# Editing a minibinder against the toxin RelE

The starting design is a 66-residue minibinder with two helices and an acidic tail, and modelling finds no reliable placement for it on its target, the addiction module toxin RelE. All structures and binding outcomes here come from computation, with nothing measured.

Target sequence: MTHRRQWRDYRTASGRRPLREYLLNLTDVDRAAVLDAMRAVAMDGLRAARHLRGEIWEVRATGENRIYRVLFAAEGRFGQVLLSLETFAKKSQKTPPGKVALAERRLREWRARGVAGGRES

Starting binder: QISEYAFKLYSKYIKELKKLAKKVKNGEKLSKVEKKLLKLYSKLVKQLNKEFLNEIFGDDDEEEEQ

Structure prediction before any mutation:
Amino acid sequence: MTHRRQWRDYRTASGRRPLREYLLNLTDVDRAAVLDAMRAVAMDGLRAARHLRGEIWEVRATGENRIYRVLFAAEGRFGQVLLSLETFAKKSQKTPPGKVALAERRLREWRARGVAGGRES
Amino acid sequence: QISEYAFKLYSKYIKELKKLAKKVKNGEKLSKVEKKLLKLYSKLVKQLNKEFLNEIFGDDDEEEEQ
Repeated sequence: MTHRRQWRDYRTASGRRPLREYLLNLTDVDRAAVLDAMRAVAMDGLRAARHLRGEIWEVRATGENRIYRVLFAAEGRFGQVLLSLETFAKKSQKTPPGKVALAERRLREWRARGVAGGRES
Repeated sequence: QISEYAFKLYSKYIKELKKLAKKVKNGEKLSKVEKKLLKLYSKLVKQLNKEFLNEIFGDDDEEEEQ
């Protein structure tokens, strides 16, 4: 049996959860669309997503008037930890390079905190 | 198992809700049945939305704050 994939979200040093906060502020329909797309990645793995650069992947969700994008990395020995790093909406443009860079920075921060917290020893 | 079936219903309800919302946005008049379905799907999506947000993101912080 394959390892179950589970989502986690990026947290700031103070413990804030900007991606969760972003989703809580969406309409019920748009939030549902994003959560459904994220679940599809948990069910089907990275083939339900698009590779962007390095370790950063993207899943898209069509809301009522916007296309939402979740940037994430697959962490853990078997890629079973889906770490959401940035969520945003754009009407019709490709993923901005600045968003990918932010996701990469957040991934480095997340990994560094895990090491500093003794989780990886 | 239960969360997988619940997500299937969630996806179905979102799809139906979008169809009805598009009719309203286009100025189409909803039938009495369609109005009832719009209310029902909205309630179900809202309830499942809360459950799935917690399931997908985990709720360590919410449990700790209680």

Each design edits the parent, meaning the best binder so far. Residues belong to the binder unless marked as the target's or RelE's.

1. What happens with F52R in helix 2 and D61G in the tail, where neither old residue has an established partner? Predicted binding stays about the same. Making the binder less acidic this way leaves its placement unresolved, and neither edit is kept.

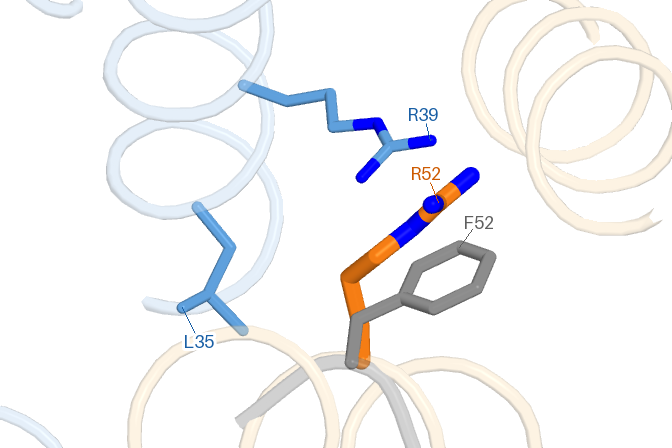
F52R near target L35 and R39, with the old side chain gray, the new one orange and target residues blue. These views use one predicted model apiece and draw its polar contacts as dashes; the text follows the consensus of the predictions, so the two can differ.

2. How does the still unplaced parent respond to E4Q in helix 1, V45M in helix 2 and D60P in the tail? There is little change in predicted binding. The design remains without a dependable interface to interpret, so the parent stands.

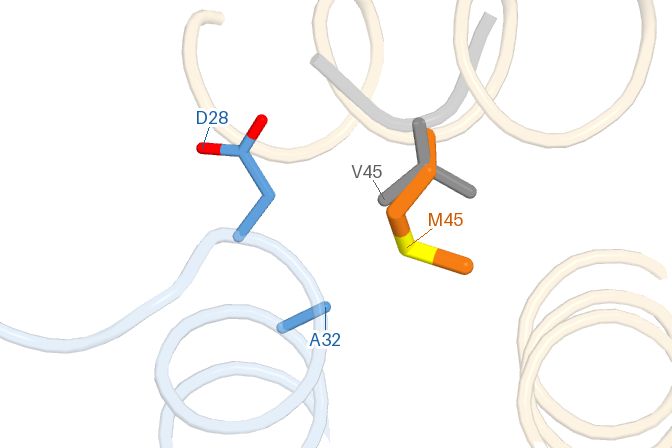
V45M beside target D28 and A32.

3. What if L53Y and F57Q put more polar groups at two hydrophobic helix 2 positions with no known contacts? Predicted binding is weaker, and the edits are dropped. This design cannot be placed reliably either, so contacts do not explain the decline.

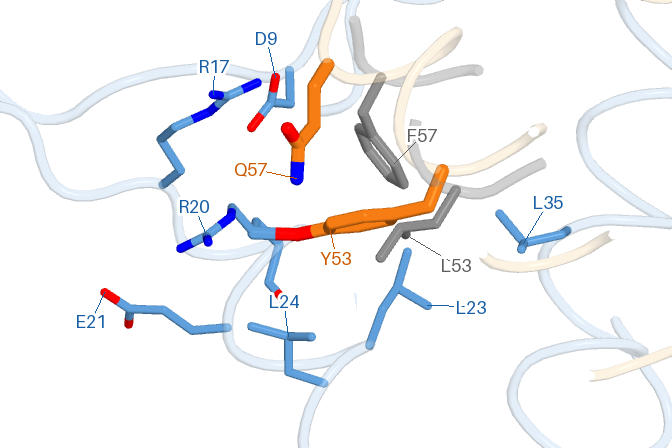
L53Y and F57Q among target D9, R17, R20, L23 and L24.

4. What comes of E4W, Y5W and F7Q, early in helix 1, where no partners are yet established? Predicted binding is essentially unchanged. W4 rests against target M43, Q7 meets target R39 and M43, and W5 finds no lasting partner. These contacts bring no evident advantage, and the starting design remains the parent.

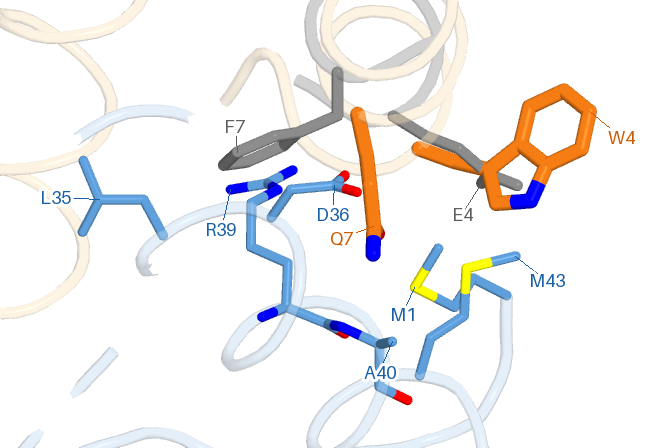
E4W and F7Q near target L35, D36, R39 and M43.

5. How do L17K in helix 1 and N49S in helix 2 fare, again replacing residues without defined contacts? Predicted binding is far stronger, and this design becomes the parent. It has a definite placement: K17 forms a salt bridge with target D28, while S49 lies against target R31 and hydrogen-bonds to it. These polar pairings plausibly fix both helices against one RelE helix, though neither edit can be credited alone.

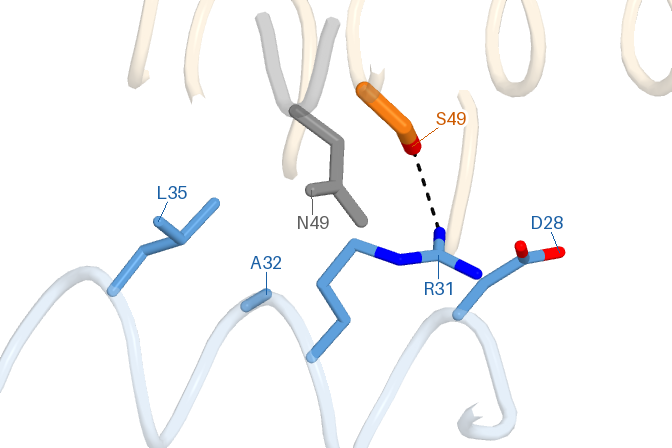
N49S with target D28, R31, A32 and L35.

6. K18 in helix 1 pairs with target E64, S49 bonds to target R31, and D60 has no steady partner; what follows from K18H, S49N and D60E? The design has weaker predicted binding and is set aside. H18 only grazes target V29 and E64, N49 hydrogen-bonds to target D28 and R31, and E60 stays free. The lost salt bridge or the larger residue at 49 could be responsible; an added hydrogen bond does not guarantee a gain.

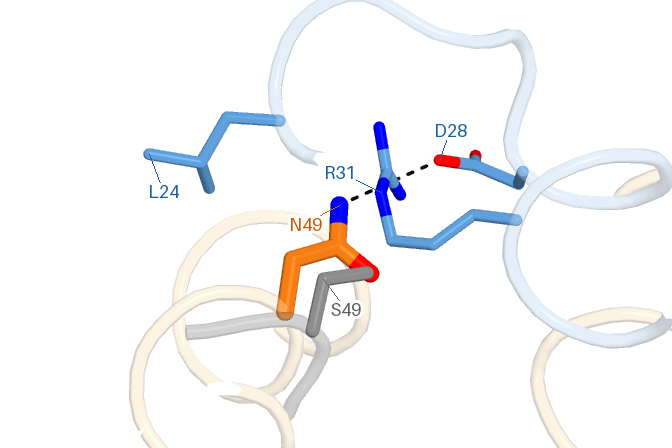
S49N beside target L24, D28 and R31.

7. What does L53I do in helix 2, where leucine lies against target R20, L23 and L24? It makes predicted binding stronger and is carried forward. Isoleucine keeps those neighbours and also reaches target R31. The side chains are equal in size, so the gain probably comes from shape: branching nearer the backbone seems to suit this patch of leucines and arginine stems.

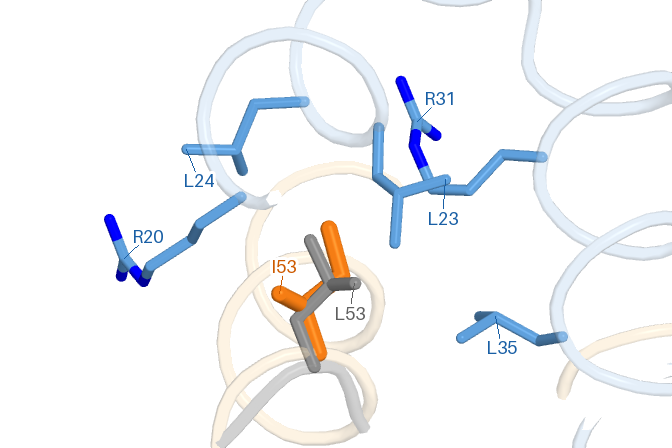
L53I among target R20, L23, L24, R31 and L35.

8. I14 in helix 1 touches target D28 and V29; what is the effect of I14V? Predicted binding becomes weaker, and the parent stays. Valine retains both neighbours, and K18 gains contact with target V29, but F7 loses target A32. Removing a carbon may subtly change how helix 1 sits.

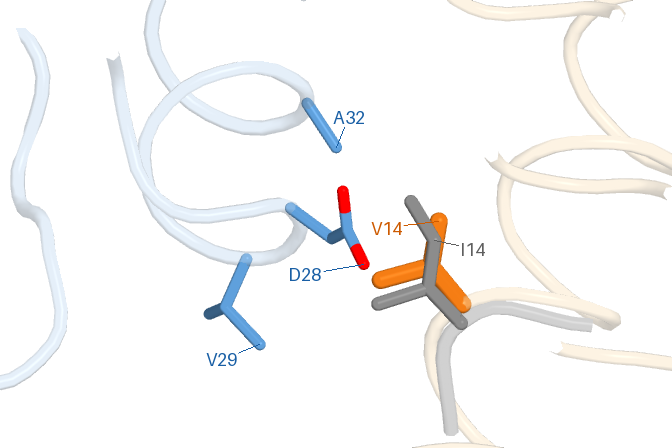
I14V facing target D28, V29 and A32.

9. What about F7G and I53L, when F7 covers target A32, L35, D36 and R39, and I53 meets target R20, L23, L24 and R31? Far weaker predicted binding results, and both edits are discarded. G7 hardly reaches target R39, and L53 contacts target L24 and L35. The binder shifts, moving I14 from target D28 and V29 to A32 and breaking K17's bridge to target D28. Glycine removes a broad packing surface and favors helices poorly, which probably compounds the cost of reversing L53I.

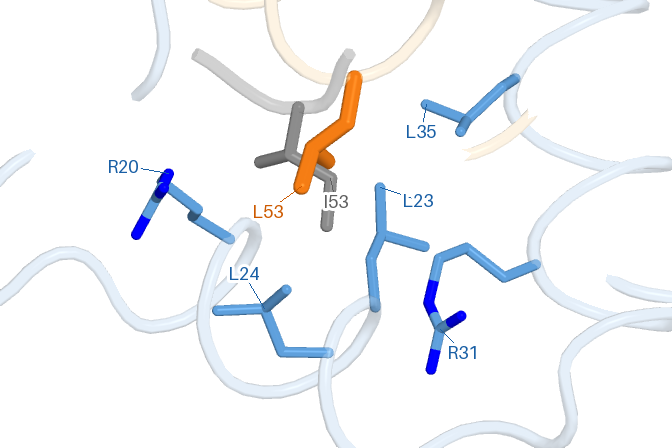
I53L with target R20, L23, L24, R31 and L35.

10. How do S11K and I14V act together in helix 1, where S11 has no lasting partner and I14 touches target D28 and V29? Predicted binding is stronger, and both edits enter the parent. K11 makes a salt bridge with target D36, while V14 keeps its neighbours and F7 again loses target A32. Since I14V alone is unfavorable in the same parent, the gain points to K11, most likely through its charge pairing.

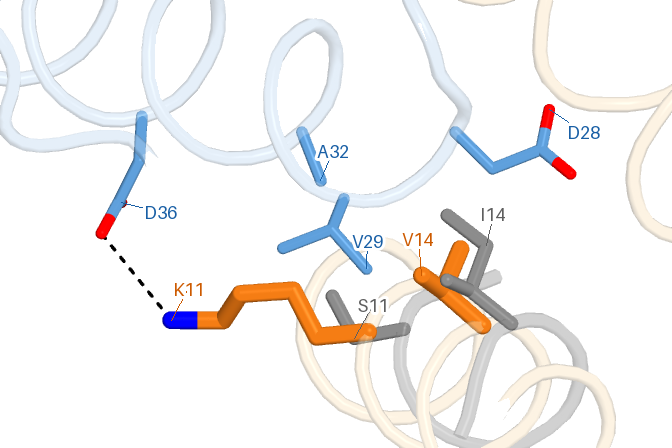
S11K and I14V alongside target D28, V29, A32 and D36.

11. E4 pairs with target R39, and F57, at the end of helix 2, contacts target W7, R8, D9, R20, L23 and M38; what do E4L and F57Y bring? They give weaker predicted binding and are not kept. L4 merely brushes target R39. Y57 hydrogen-bonds to target S84 but leaves target R20 and L23, and D59 loses its bridge to target R11. Removing the charge at 4 is a plausible cause, although the tyrosine may contribute.

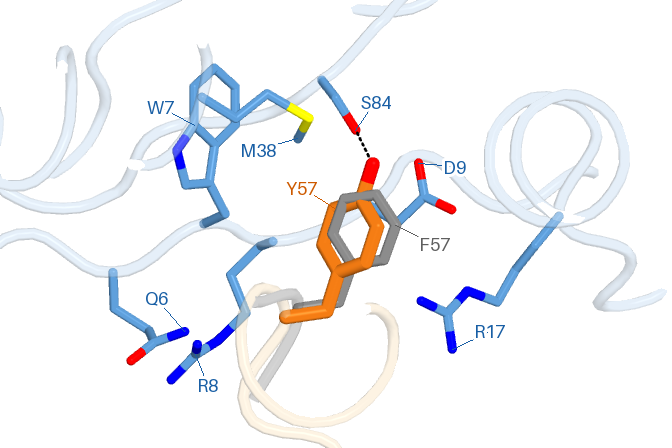
F57Y near target W7, R8, D9, M38 and S84.

12. What results from N54E and F57I in helix 2, where N54 hydrogen-bonds to target R20 and F57 occupies that same broad patch? Predicted binding holds roughly level, so the parent is retained. E54 has no stable partner, and I57 sits against target L19, R20 and M38. G58 gains a backbone hydrogen bond to target R17, while I56 loses one to target Q6 and D59 loses its bridge to target R11. The gains and losses may cancel.

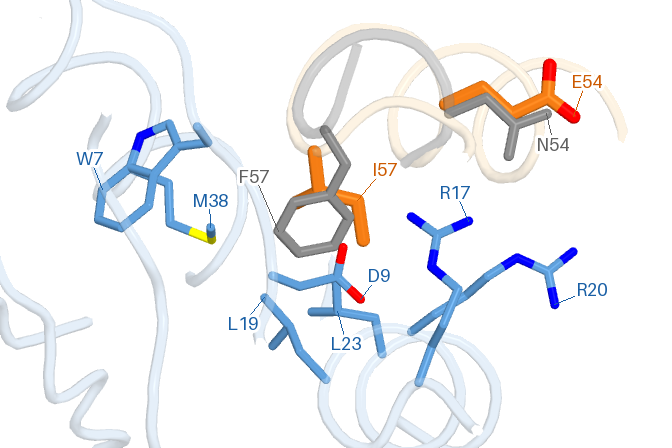
N54E and F57I among target R17, L19, R20 and M38.

13. K11 and K17 form salt bridges with target D36 and D28, respectively; how do K11Y and K17Y compare? Predicted binding is much weaker, and the lysines stay. Y11 leans on target D36 and Y17 on target V29. V14 trades target D28 for A32, K18 loses its bridge to target E64, and S49 loses its bond to target R31. Neutral rings apparently cannot replace positive charges opposite these aspartates, though the cost of each edit is unknown.

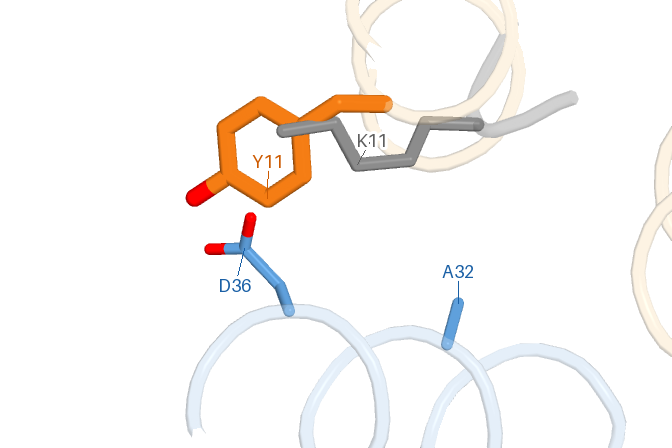
K11Y beside target A32 and D36.

14. What happens with K11E, I53L and D59T, given that K11 pairs with target D36, I53 fills its hydrophobic patch, and D59 in the tail pairs with target R11 and R17? This design's predicted binding is far weaker, leaving the parent in place. E11 puts a negative charge near target D36, L53 keeps only target L23 and L24, and T59 has no steady contact. Repulsion, reduced packing and lost salt bridges could all contribute.

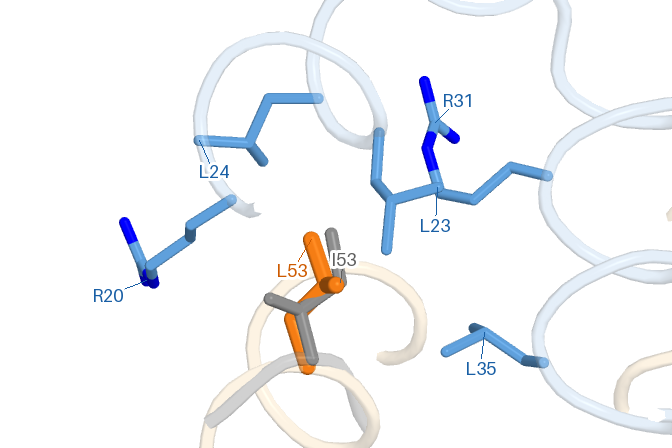
I53L shown against target R20, L23, L24, R31 and L35.

15. In helix 2, S49 bonds to target R31 and F52 only skims target L35; what do S49Y and F52I change? Predicted binding turns much weaker, and neither is adopted. Y49 contacts target L24, R31 and L35, while I52 stays peripheral. I53 loses target L23, L24 and R31, suggesting that the bulky tyrosine crowds it out. New contacts from Y10, I56 and F57 to target L35, W7 and L19, respectively, do not appear to compensate.

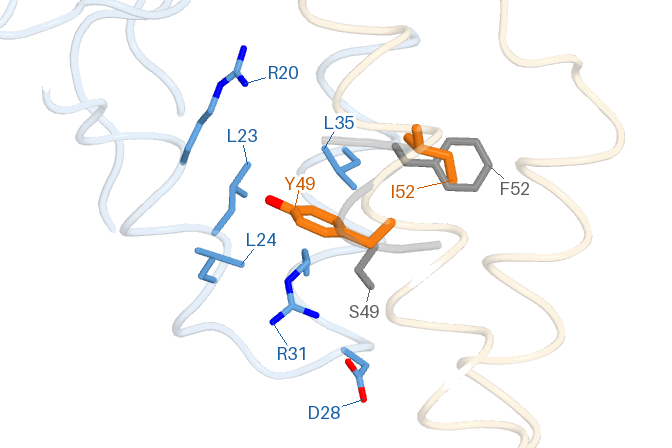
S49Y and F52I near target L23, L24, R31 and L35.

16. How do E4D, K18A and F57Q fare, when E4 pairs with target R39, K18 meets target V29 and E64, and F57 spans the patch around target W7 and M38? Predicted binding is stronger, making this the parent. D4 preserves the salt bridge, A18 scarcely reaches target V29, and Q57 lies against target D9, R17 and R20. Y10, V14 and I56 gain target L35, A32 and L19, respectively, while S49 leaves target R31 and I56 loses its bond to target Q6. Smaller side chains may let the helices settle better, but no edit is isolated. F57Q also appears in design 3, so its value may depend on its surroundings.

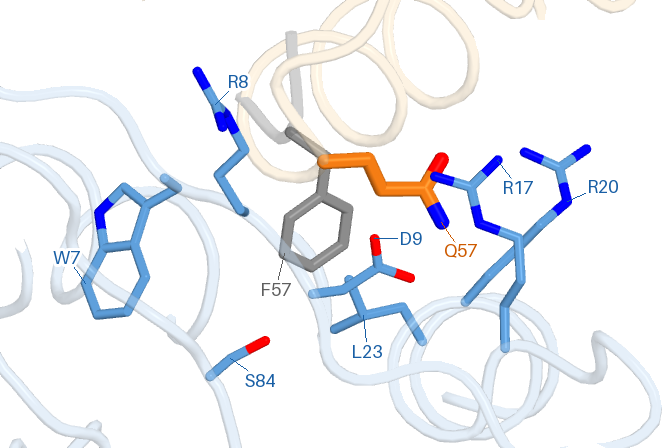
F57Q among target W7, D9, R17, R20 and L23.

17. D4 pairs with target R39, and V45 in helix 2 rests against target D28; what follows from D4F and V45R? Predicted binding is far weaker, and the edits are rejected. The binder no longer has a reliable placement, so new contacts cannot be read. Phenylalanine cannot keep the salt bridge, and arginine may be too large at 45 despite the nearby acid, but both explanations are tentative.

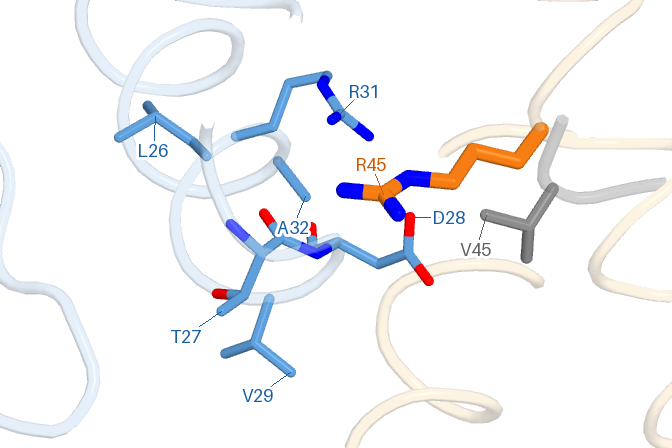
V45R overlaid on the parent's placement, near target D28, V29, R31 and A32.

The best design overall is design 16, with far stronger predicted binding than the start and a confidently modelled interface. It carries E4D, S11K, I14V, L17K, K18A, N49S, L53I and F57Q.

Final binder: QISDYAFKLYKKYVKEKAKLAKKVKNGEKLSKVEKKLLKLYSKLVKQLSKEFINEIQGDDDEEEEQ

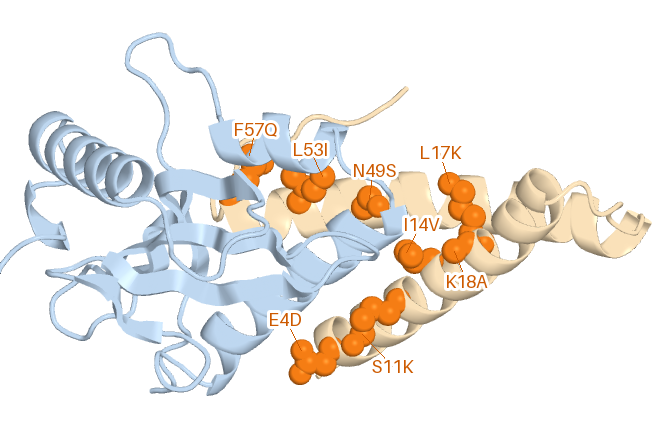
The final complex, with RelE pale blue, the binder pale orange and side chains that differ from the start as orange spheres.

Against RelE, the predictions favor matched charges around a hydrophobic centre. Lysines at 11 and 17 face target D36 and D28, with the clearest evidence for K11. Acids at 4 and 55 meet target R39, and D59 meets target R11 and R17. Between them, F7, Y10 and V14 cover the target helix around A32 and L35, while I53 and I56 cover the patch around target L23. Isoleucine is preferred to leucine at 53, whereas valine at 14 is carried along without a demonstrated benefit. At the edge, N54 hydrogen-bonds to target R20, G58 bonds to the backbone of target W7, and position 57 need not be aromatic.

Mostly on the evidence of combined edits, the predictions disfavor glycine at 7, hydrophobic residues in place of the paired acid at 4, an acid at 11, tyrosines replacing the paired lysines, and bulky side chains such as arginine at 45 or tyrosine at 49.